The target was a DUF952 domain-containing protein from Chitinophagaceae.

Target sequence: MDSQVIYHLTTVEEWEDAQDKGSYEPPSFQREGFVHCCTQEQLESVQERHFKGQENLVKLVIDPSLLNQKLQYDRDEQLQQEFPHVYGPLNLSAVIEIVFLAPITSDKENIDNRRVD

Starting nanobody (VHH), numbered sequentially along the chain: QLQLVESGGGLVQAGGSLRLSCTASGRTSTMGWFRQGPGKEREFVARIGWSGSKTYYADSVKGRFTISRDNAKNTLYLQMNSLKSEDTAVYYCAARDLLRVTPRGSYDSWGKGTRVTVSS

The two are predicted to dock like this:
């Protein structure tokens, strides 16, 4: 098992709900049966494509060795990339760090992976 | 450690109103108010999620108390209207740290409380 962390972007509200339930199932989980994750290199693109302008965003830092569900890298044909997918509810014990993210609101060429406290 | 400081308590006549505030030293997710009356155990009063849209109230205060928050100021509020003698208590602010994984149903930090006395 590779020790490199993977990431999941979600809203504060969805994360609050997960902590209340004791496990994390994003809205897409009911349809797809897995949790979409990404690598460090994929983060900026994911935030820009799916979360542009959102002010309530958190990054979950996930240690794959702590997952209690299958981790599988699946190919996205449109992006020609492989993304880590967790096939089952994300156990909260696998989340080793939580980072509040600044919204991407600039029309500039650069997209910062800046942390916002 | 996340620090919470309550204010706004005091003496008020039955039927009156009072507004409590709680300022947090950092970013919070879920926040709530609890109270402990004379000779009673601490009880839940109200809870609010980060966005302010998910609120929950104890039955004894529904319709009279309103919980709200201002995330820019890291401040939680409790507007208490139509106060009754049974609302007399020390009111405690509680919060979950946004950047920590917290066990279900628990809070990371508690304030020291602010006293509310409702006289008849």
């Amino acid at each position: 098992m590779d020790s490199q962390v993977i990431y999941h972007l979600t809203t504060v509200e969805e994360w609050e709900d997960a902590q209340d339930k004791g496990s994390y199932e994003p809205p897409s989980f009911q349809r797809e049966g897995f949790v979409h994750c990404c690598t460090q290199e994929q983060l900026e693109s994911v935030q820009e494509r799916h979360f542009k302008g959102q002010e309530n965003l958190v990054k979950l830092v996930i240690d794959p060795s702590l997952l209690n569900q299958k981790l599988q890298y699946d190919r996205d044909e449109q992006l020609q990339q492989e993304f880590p997918h967790v096939y089952g509810p994300l156990n909260l014990s696998a989340v080793i760090e939580i980072v509040f993210l600044a919204p991407i609101t600039s029309d500039k060429e650069n997209i910062d992976n800046r942390r916002v406290d | 450690q996340l620090q919470l400081v309550e204010s706004g308590g005091g003496l008020v006549q039955a039927g009156g109103s009072l507004r409590l505030s709680c300022t947090a030293s950092g970013r919070t997710s879920t926040m709530g108010w609890f109270r402990q009356g004379p000779g009673k155990e601490r009880e839940f009063v109200a809870r609010i999620g980060w966005s302010g849209s998910k609120t929950y109230y104890a039955d004894s205060v529904k319709g009279r108390f309103t919980i709200s928050r201002d995330n820019a100021k890291n401040t939680l509020y409790l507007q208490m209207n139509s106060l009754k003698s049974e609302d007399t208590a020390v009111y405690y602010c509680a919060a979950r740290d946004l950047l920590r994984v917290t066990p279900r149903g628990s809070y990371d930090s508690w304030g020291k409380g602010t006293r509310v006395t409702v006289s008849s």

All structures and outcomes below were computed, and none was measured experimentally.

## Round 1: W50Y and R100K

Binder Trp50 lay against target Val12, Glu13 and Asn56, with a backbone hydrogen bond to Glu16, while binder Arg100 only grazed target Gln19 and Ile98. With W50Y and R100K, predicted affinity rose, and the pair entered the working design. Tyr50 kept all but the Glu13 contact, and Lys100 remained peripheral. The smaller ring may have fitted better, but neither mutation was tried alone.

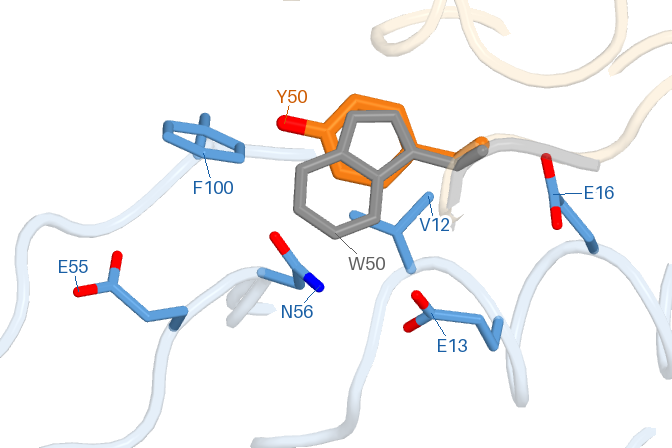
W50Y near target Val12, Glu13, Glu16 and Asn56, with the old side chain gray, the new one orange and target residues blue. Throughout, dashed lines are the polar contacts of just the one model drawn; the text counts only contacts that most of the models share.

## Round 2: S29Y

S29Y enlarged a binder serine resting on target Glu16. The variant came out behind in the prediction and was dropped. Tyr29 met target Val12 instead, and the nanobody shifted: its Thr30 gained a hydrogen bond to target Glu16, but its Ser51, Leu98 and Leu99 lost packing. The ring was probably too bulky for the original arrangement.

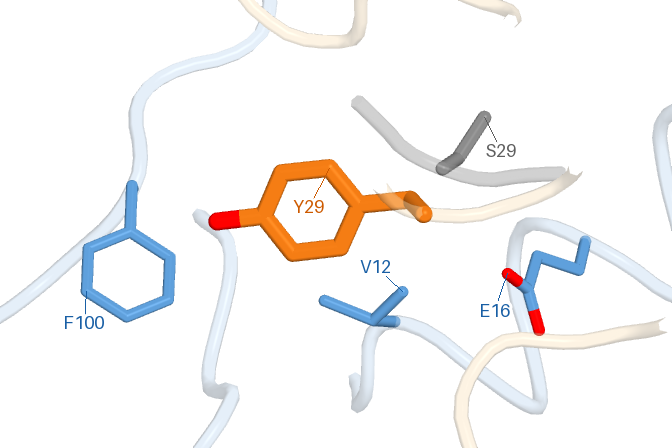
S29Y with target Val12, Glu16 and Phe100.

## Round 3: L98E and K100S

L98E replaced the binder leucine touching target Val12 and Phe100, and K100S shortened the lysine near target Gln19 and Ile98. Computed binding went down sharply, and neither was kept. The variant could not be placed reliably. A carboxylate on a hydrophobic patch was a plausible cause, although the serine may have contributed.

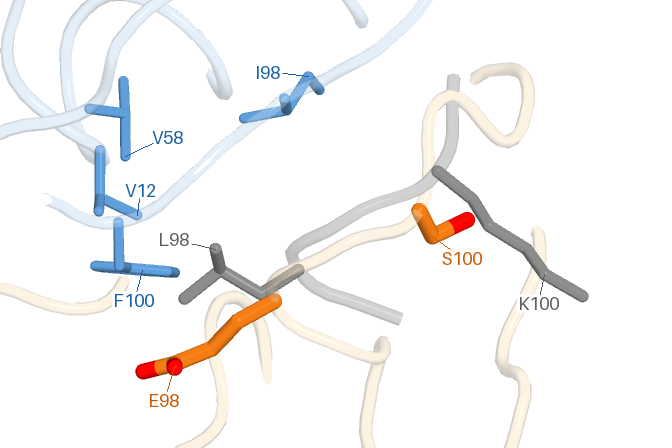
L98E and K100S with target Val12, Val58, Ile98 and Phe100.

## Round 4: K54N

Binder Lys54 formed a salt bridge with target Asp17. K54N was predicted to weaken binding, so the lysine stayed. Asn54 found no lasting partner, presumably lacking both the reach and the charge to engage the aspartate.

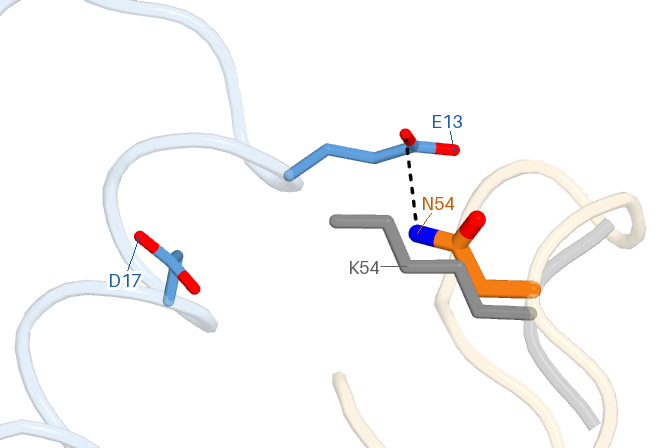
K54N beside target Glu13 and Asp17.

## Round 5: Y50W and K54L

Y50W restored the binder's tryptophan where tyrosine contacted target Val12, Glu16 and Asn56, and K54L replaced the partner of target Asp17. Predicted affinity fell, and both were discarded. No dependable binding mode emerged. Tryptophan had been tolerated in the starting design, so suspicion fell on the loss of the lysine's charge, though the effects were not separated.

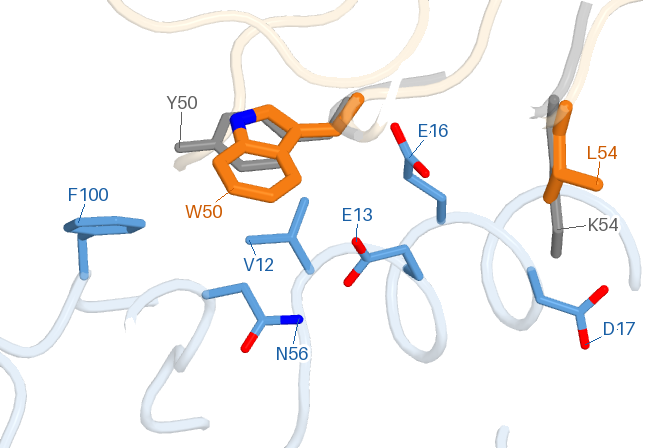
Y50W and K54L with target Val12, Glu16, Asp17 and Asn56.

## Round 6: K54D and K100F

K54D reversed the binder charge facing target Asp17, while K100F put a ring where lysine brushed target Gln19 and Ile98. This pair came out far behind in the prediction and was set aside. Its placement was uncertain. Repulsion between the aspartates was a likely factor, with an unknown share from the phenylalanine.

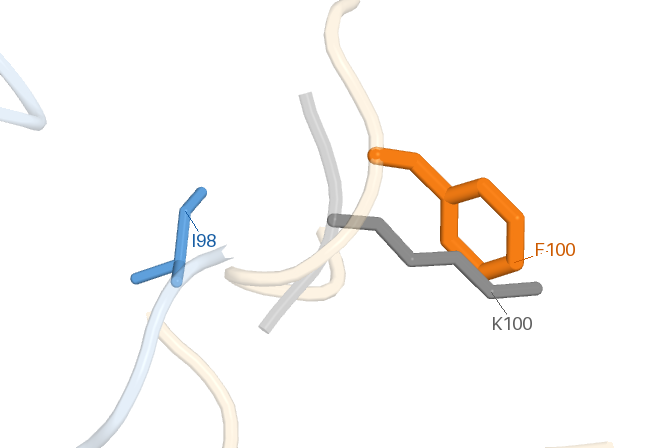
K100F near target Ile98, with the variant laid onto the earlier design's pose.

## Round 7: L99Y and R104K

Binder Leu99 sat on target strand residues Ile98 and Val99, and binder Arg104 leaned on target Asp20 and hydrogen-bonded to its backbone. Together, L99Y and R104K were predicted to stabilize the complex, and both joined the working design. Tyr99 packed against target Phe100, while Lys104 touched target Asp20 without the hydrogen bond. Aromatic pairing may have supplied the gain, but this round did not isolate it.

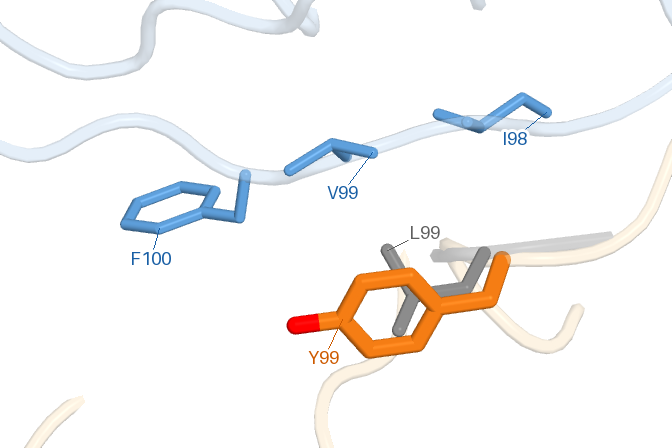
L99Y alongside target Ile98, Val99 and Phe100.

## Round 8: R96Y

R96Y removed the binder arginine that formed a salt bridge with target Asp20. Predicted affinity fell steeply, and Arg96 was retained. No trustworthy arrangement of the complex was found, suggesting that the charge pair was an anchor a neutral ring could not replace.

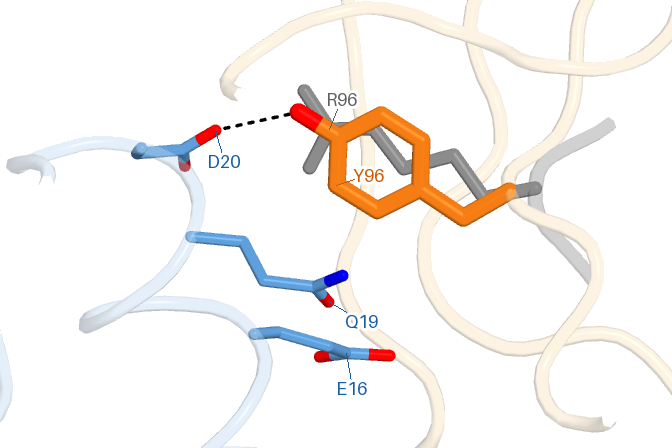
R96Y with target Glu16, Gln19 and Asp20.

## Round 9: S29T

S29T added a methyl group to the binder serine against target Glu16. Computed binding went up substantially, and the mutation was carried forward. Thr29 kept that contact, binder Thr30 gained a hydrogen bond to the same glutamate, and binder Tyr50 added packing with target Glu13 and a hydrogen bond to target Asn56. The small branched side chain may have steadied the loop where tyrosine had displaced the nanobody.

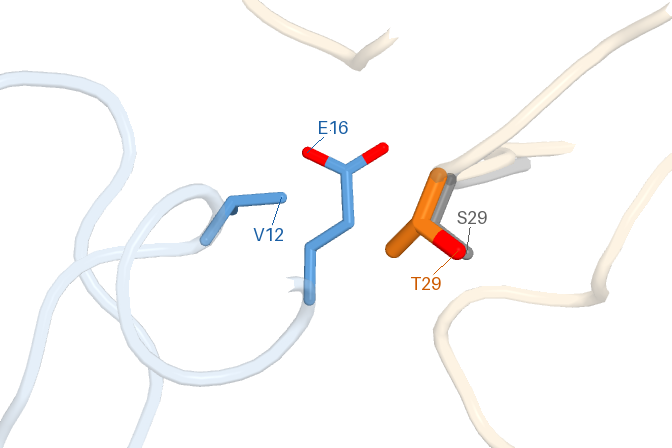
S29T next to target Val12 and Glu16.

## Round 10: Y50R and S51T

Binder Tyr50 now engaged target Val12, Glu13, Glu16 and Asn56, and binder Ser51 also touched Glu13. Y50R with S51T was predicted to destabilize the complex severely and was rejected. The new contacts could not be assigned. Despite the nearby acids, arginine may have been a poor substitute for aromatic packing, or threonine may have crowded its site.

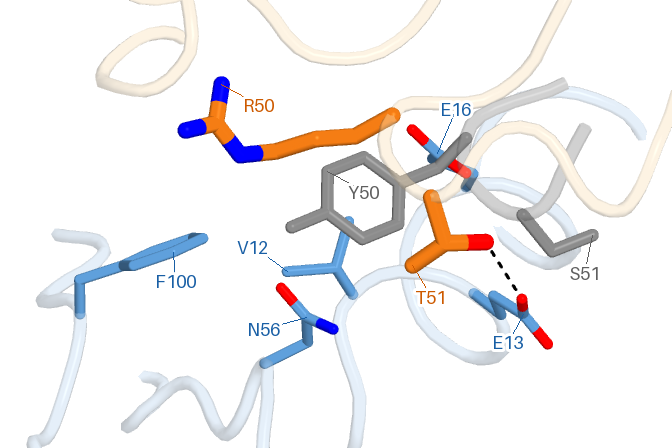
Y50R and S51T with target Val12, Glu13, Glu16 and Asn56.

## Round 11: T102V

T102V altered a binder threonine that made a backbone hydrogen bond to target Gln19. Predicted affinity hardly moved, and the working design stood. The bond persisted, which probably explains why the hydroxyl was dispensable. Elsewhere, binder Val101 gained contact with target Trp15, and binder Leu98 lost target Phe100.

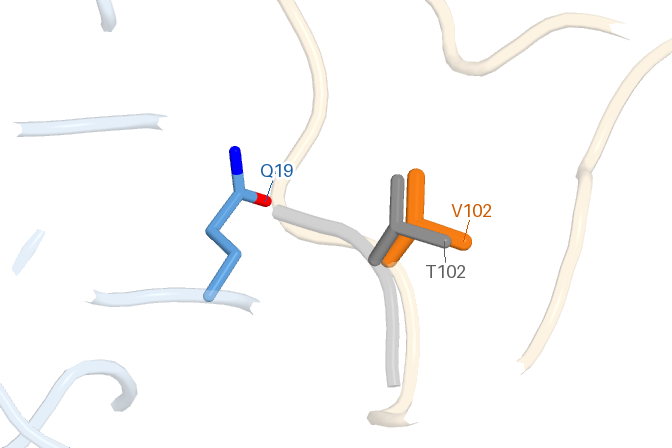
T102V beside target Gln19.

## Round 12: K100H

K100H exchanged the binder lysine that skimmed target Gln19 and Ile98. It was predicted to weaken binding greatly and was not adopted. Binder His100, Thr29 and Asp97 gained hydrogen bonds to target Gln19, as did binder Leu98 to target Trp15. However, binder Tyr50, Tyr99 and Val101 lost packing against target Glu13, Phe100 and Val95, respectively. The added polar contacts apparently did not repay that loss.

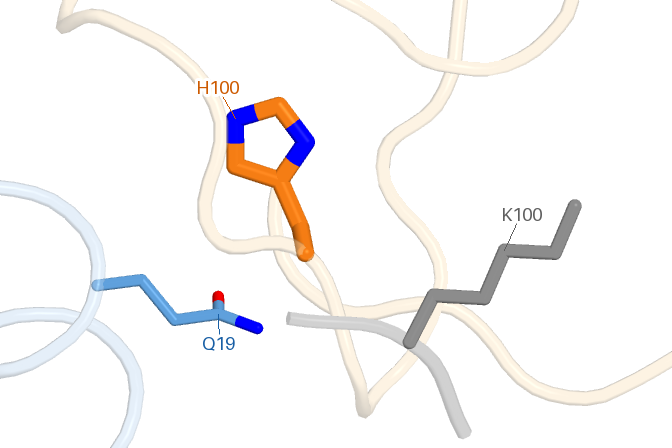
K100H near target Gln19, with the old binder laid onto the new pose.

## Round 13: G49M and R96E

G49M added bulk at a binder glycine just reaching target Glu16, and R96E reversed the charge paired with target Asp20. The variant came out far behind in the prediction and was abandoned. It had no well-defined position on the target. Losing the salt bridge could have sufficed, as round 8 suggested, with repulsion or methionine crowding as possible further costs.

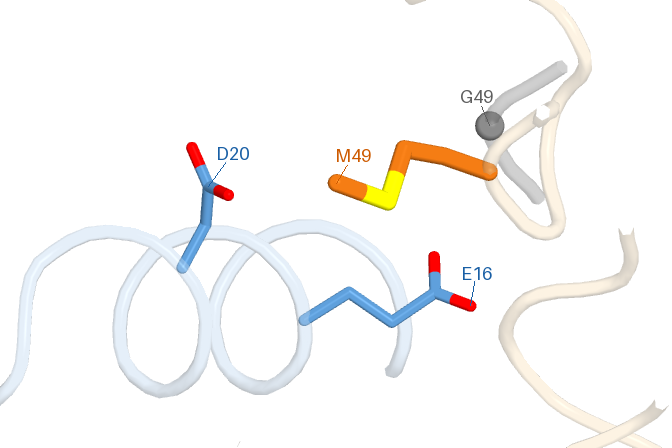
G49M with target Glu16 and Asp20.

## Round 14: Y99M

Y99M replaced the binder ring lying against target Phe100. Computed binding went down, so tyrosine remained. Met99 contacted target Ile98 instead, much as leucine had, and binder Val101 picked up target Trp15. This supported the idea that an aromatic residue reaching Phe100 suited the site better than an aliphatic one.

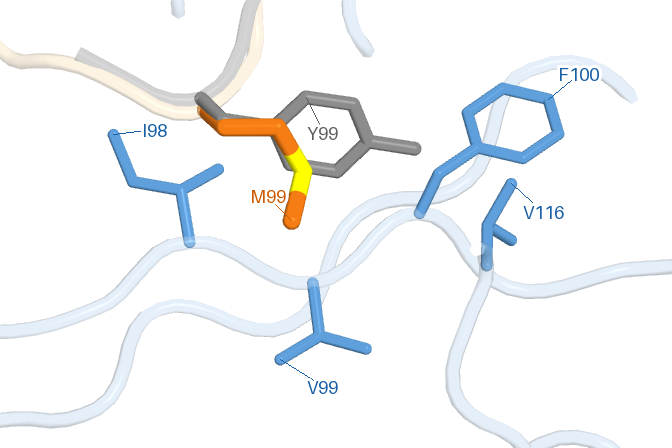
Y99M alongside target Ile98, Val99 and Phe100.

## Round 15: Y107F

Y107F removed the hydroxyl from a binder tyrosine with no persistent target contact. The variant came out about level in the prediction and was not retained. Phe107 also stayed clear of the target. Binder Thr29 and Arg96 gained contacts with target Gln19, perhaps offsetting the loss of the binder's Lys54 salt bridge and some Leu98 and Val101 packing.

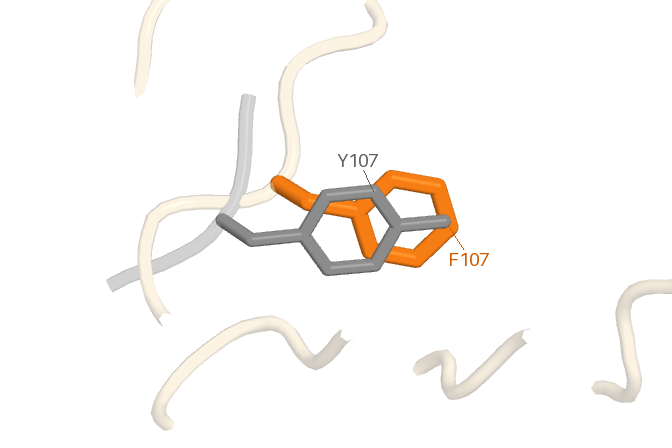
Y107F, with no target residue close enough to be drawn.

## Round 16: T30R and K100Y

Binder Thr30 hydrogen-bonded to target Glu16 through both backbone and side chain, while binder Lys100 lightly touched target Gln19 and Ile98. With T30R and K100Y, predicted affinity fell markedly, leaving the working design unchanged. Arg30 kept the backbone bond and formed a salt bridge with target Asp20, and Tyr100 made a backbone hydrogen bond to target Gln19. Meanwhile, binder Tyr50 lost target Glu13 and its hydrogen bond to Asn56, and binder Leu98 left target Val12. As in round 12, new polar contacts seemed to cost more valuable ones, though neither mutation could be blamed alone.

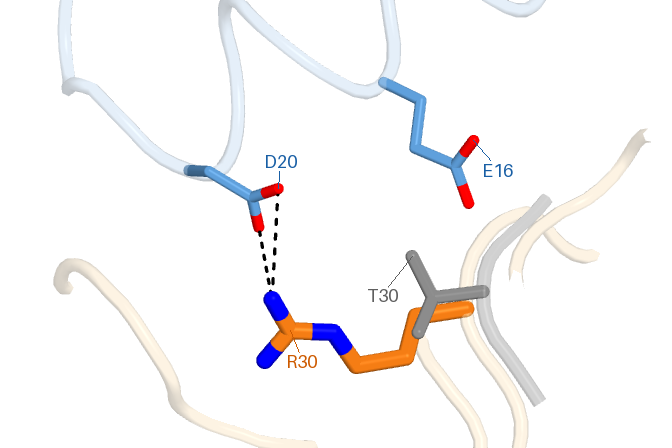
T30R with target Glu16 and Asp20.

## Round 17: R96I and Y99D

R96I replaced the binder's partner for target Asp20, and Y99D its ring against target Phe100. The pair was predicted to destabilize the complex strongly and was discarded. No reliable binding geometry resulted, plausibly because a nonpolar residue now faced an acid and an acid faced a nonpolar patch.

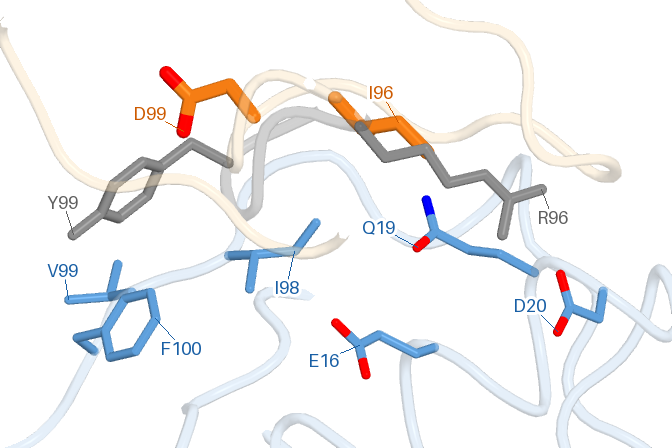
R96I and Y99D with target Gln19, Asp20, Ile98 and Phe100.

## Final design and target preferences

The best design came from round 9 and carried S29T, W50Y, L99Y, R100K and R104K. It came out far ahead of the start in the prediction, with a confidently modelled interface.

Final sequence: QLQLVESGGGLVQAGGSLRLSCTASGRTTTMGWFRQGPGKEREFVARIGYSGSKTYYADSVKGRFTISRDNAKNTLYLQMNSLKSEDTAVYYCAARDLYKVTPKGSYDSWGKGTRVTVSS

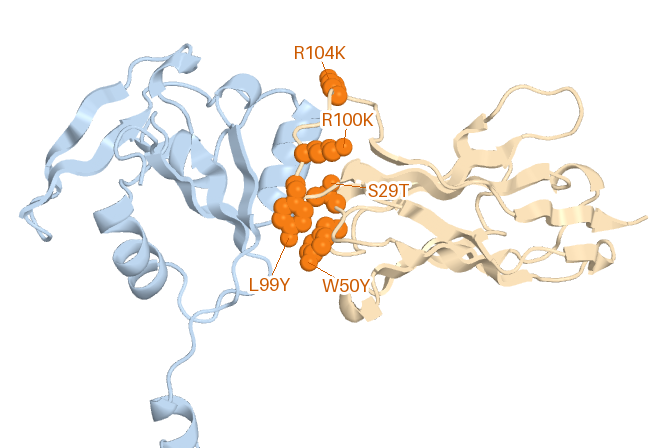
The final complex, with the target pale blue, the binder pale orange and side chains that differ from the start as orange spheres.

The predictions favored a binder that matched both the target's acidic helix and its neighboring hydrophobic surface. Along the helix, this meant long cationic side chains at binder positions 54 and 96, facing target Asp17 and especially Asp20, and small threonines at 29 and 30 against target Glu16. An aromatic residue at binder position 50 covered target Val12, Glu13 and Asn56. On the hydrophobic side, binder Leu98 and an aromatic residue at 99 met target Phe100, while binder Val101 lay against target Leu92 and Val95. Binder positions 102 and 107 tolerated the loss of a hydroxyl.

The predictions disfavored replacing either salt-bridging residue with a neutral or acidic one, or placing a ring at binder position 29 or 100. Acids at 98 or 99 also fared badly, although only in paired mutations. Extra hydrogen bonds were no assurance of better predicted binding when existing packing was lost.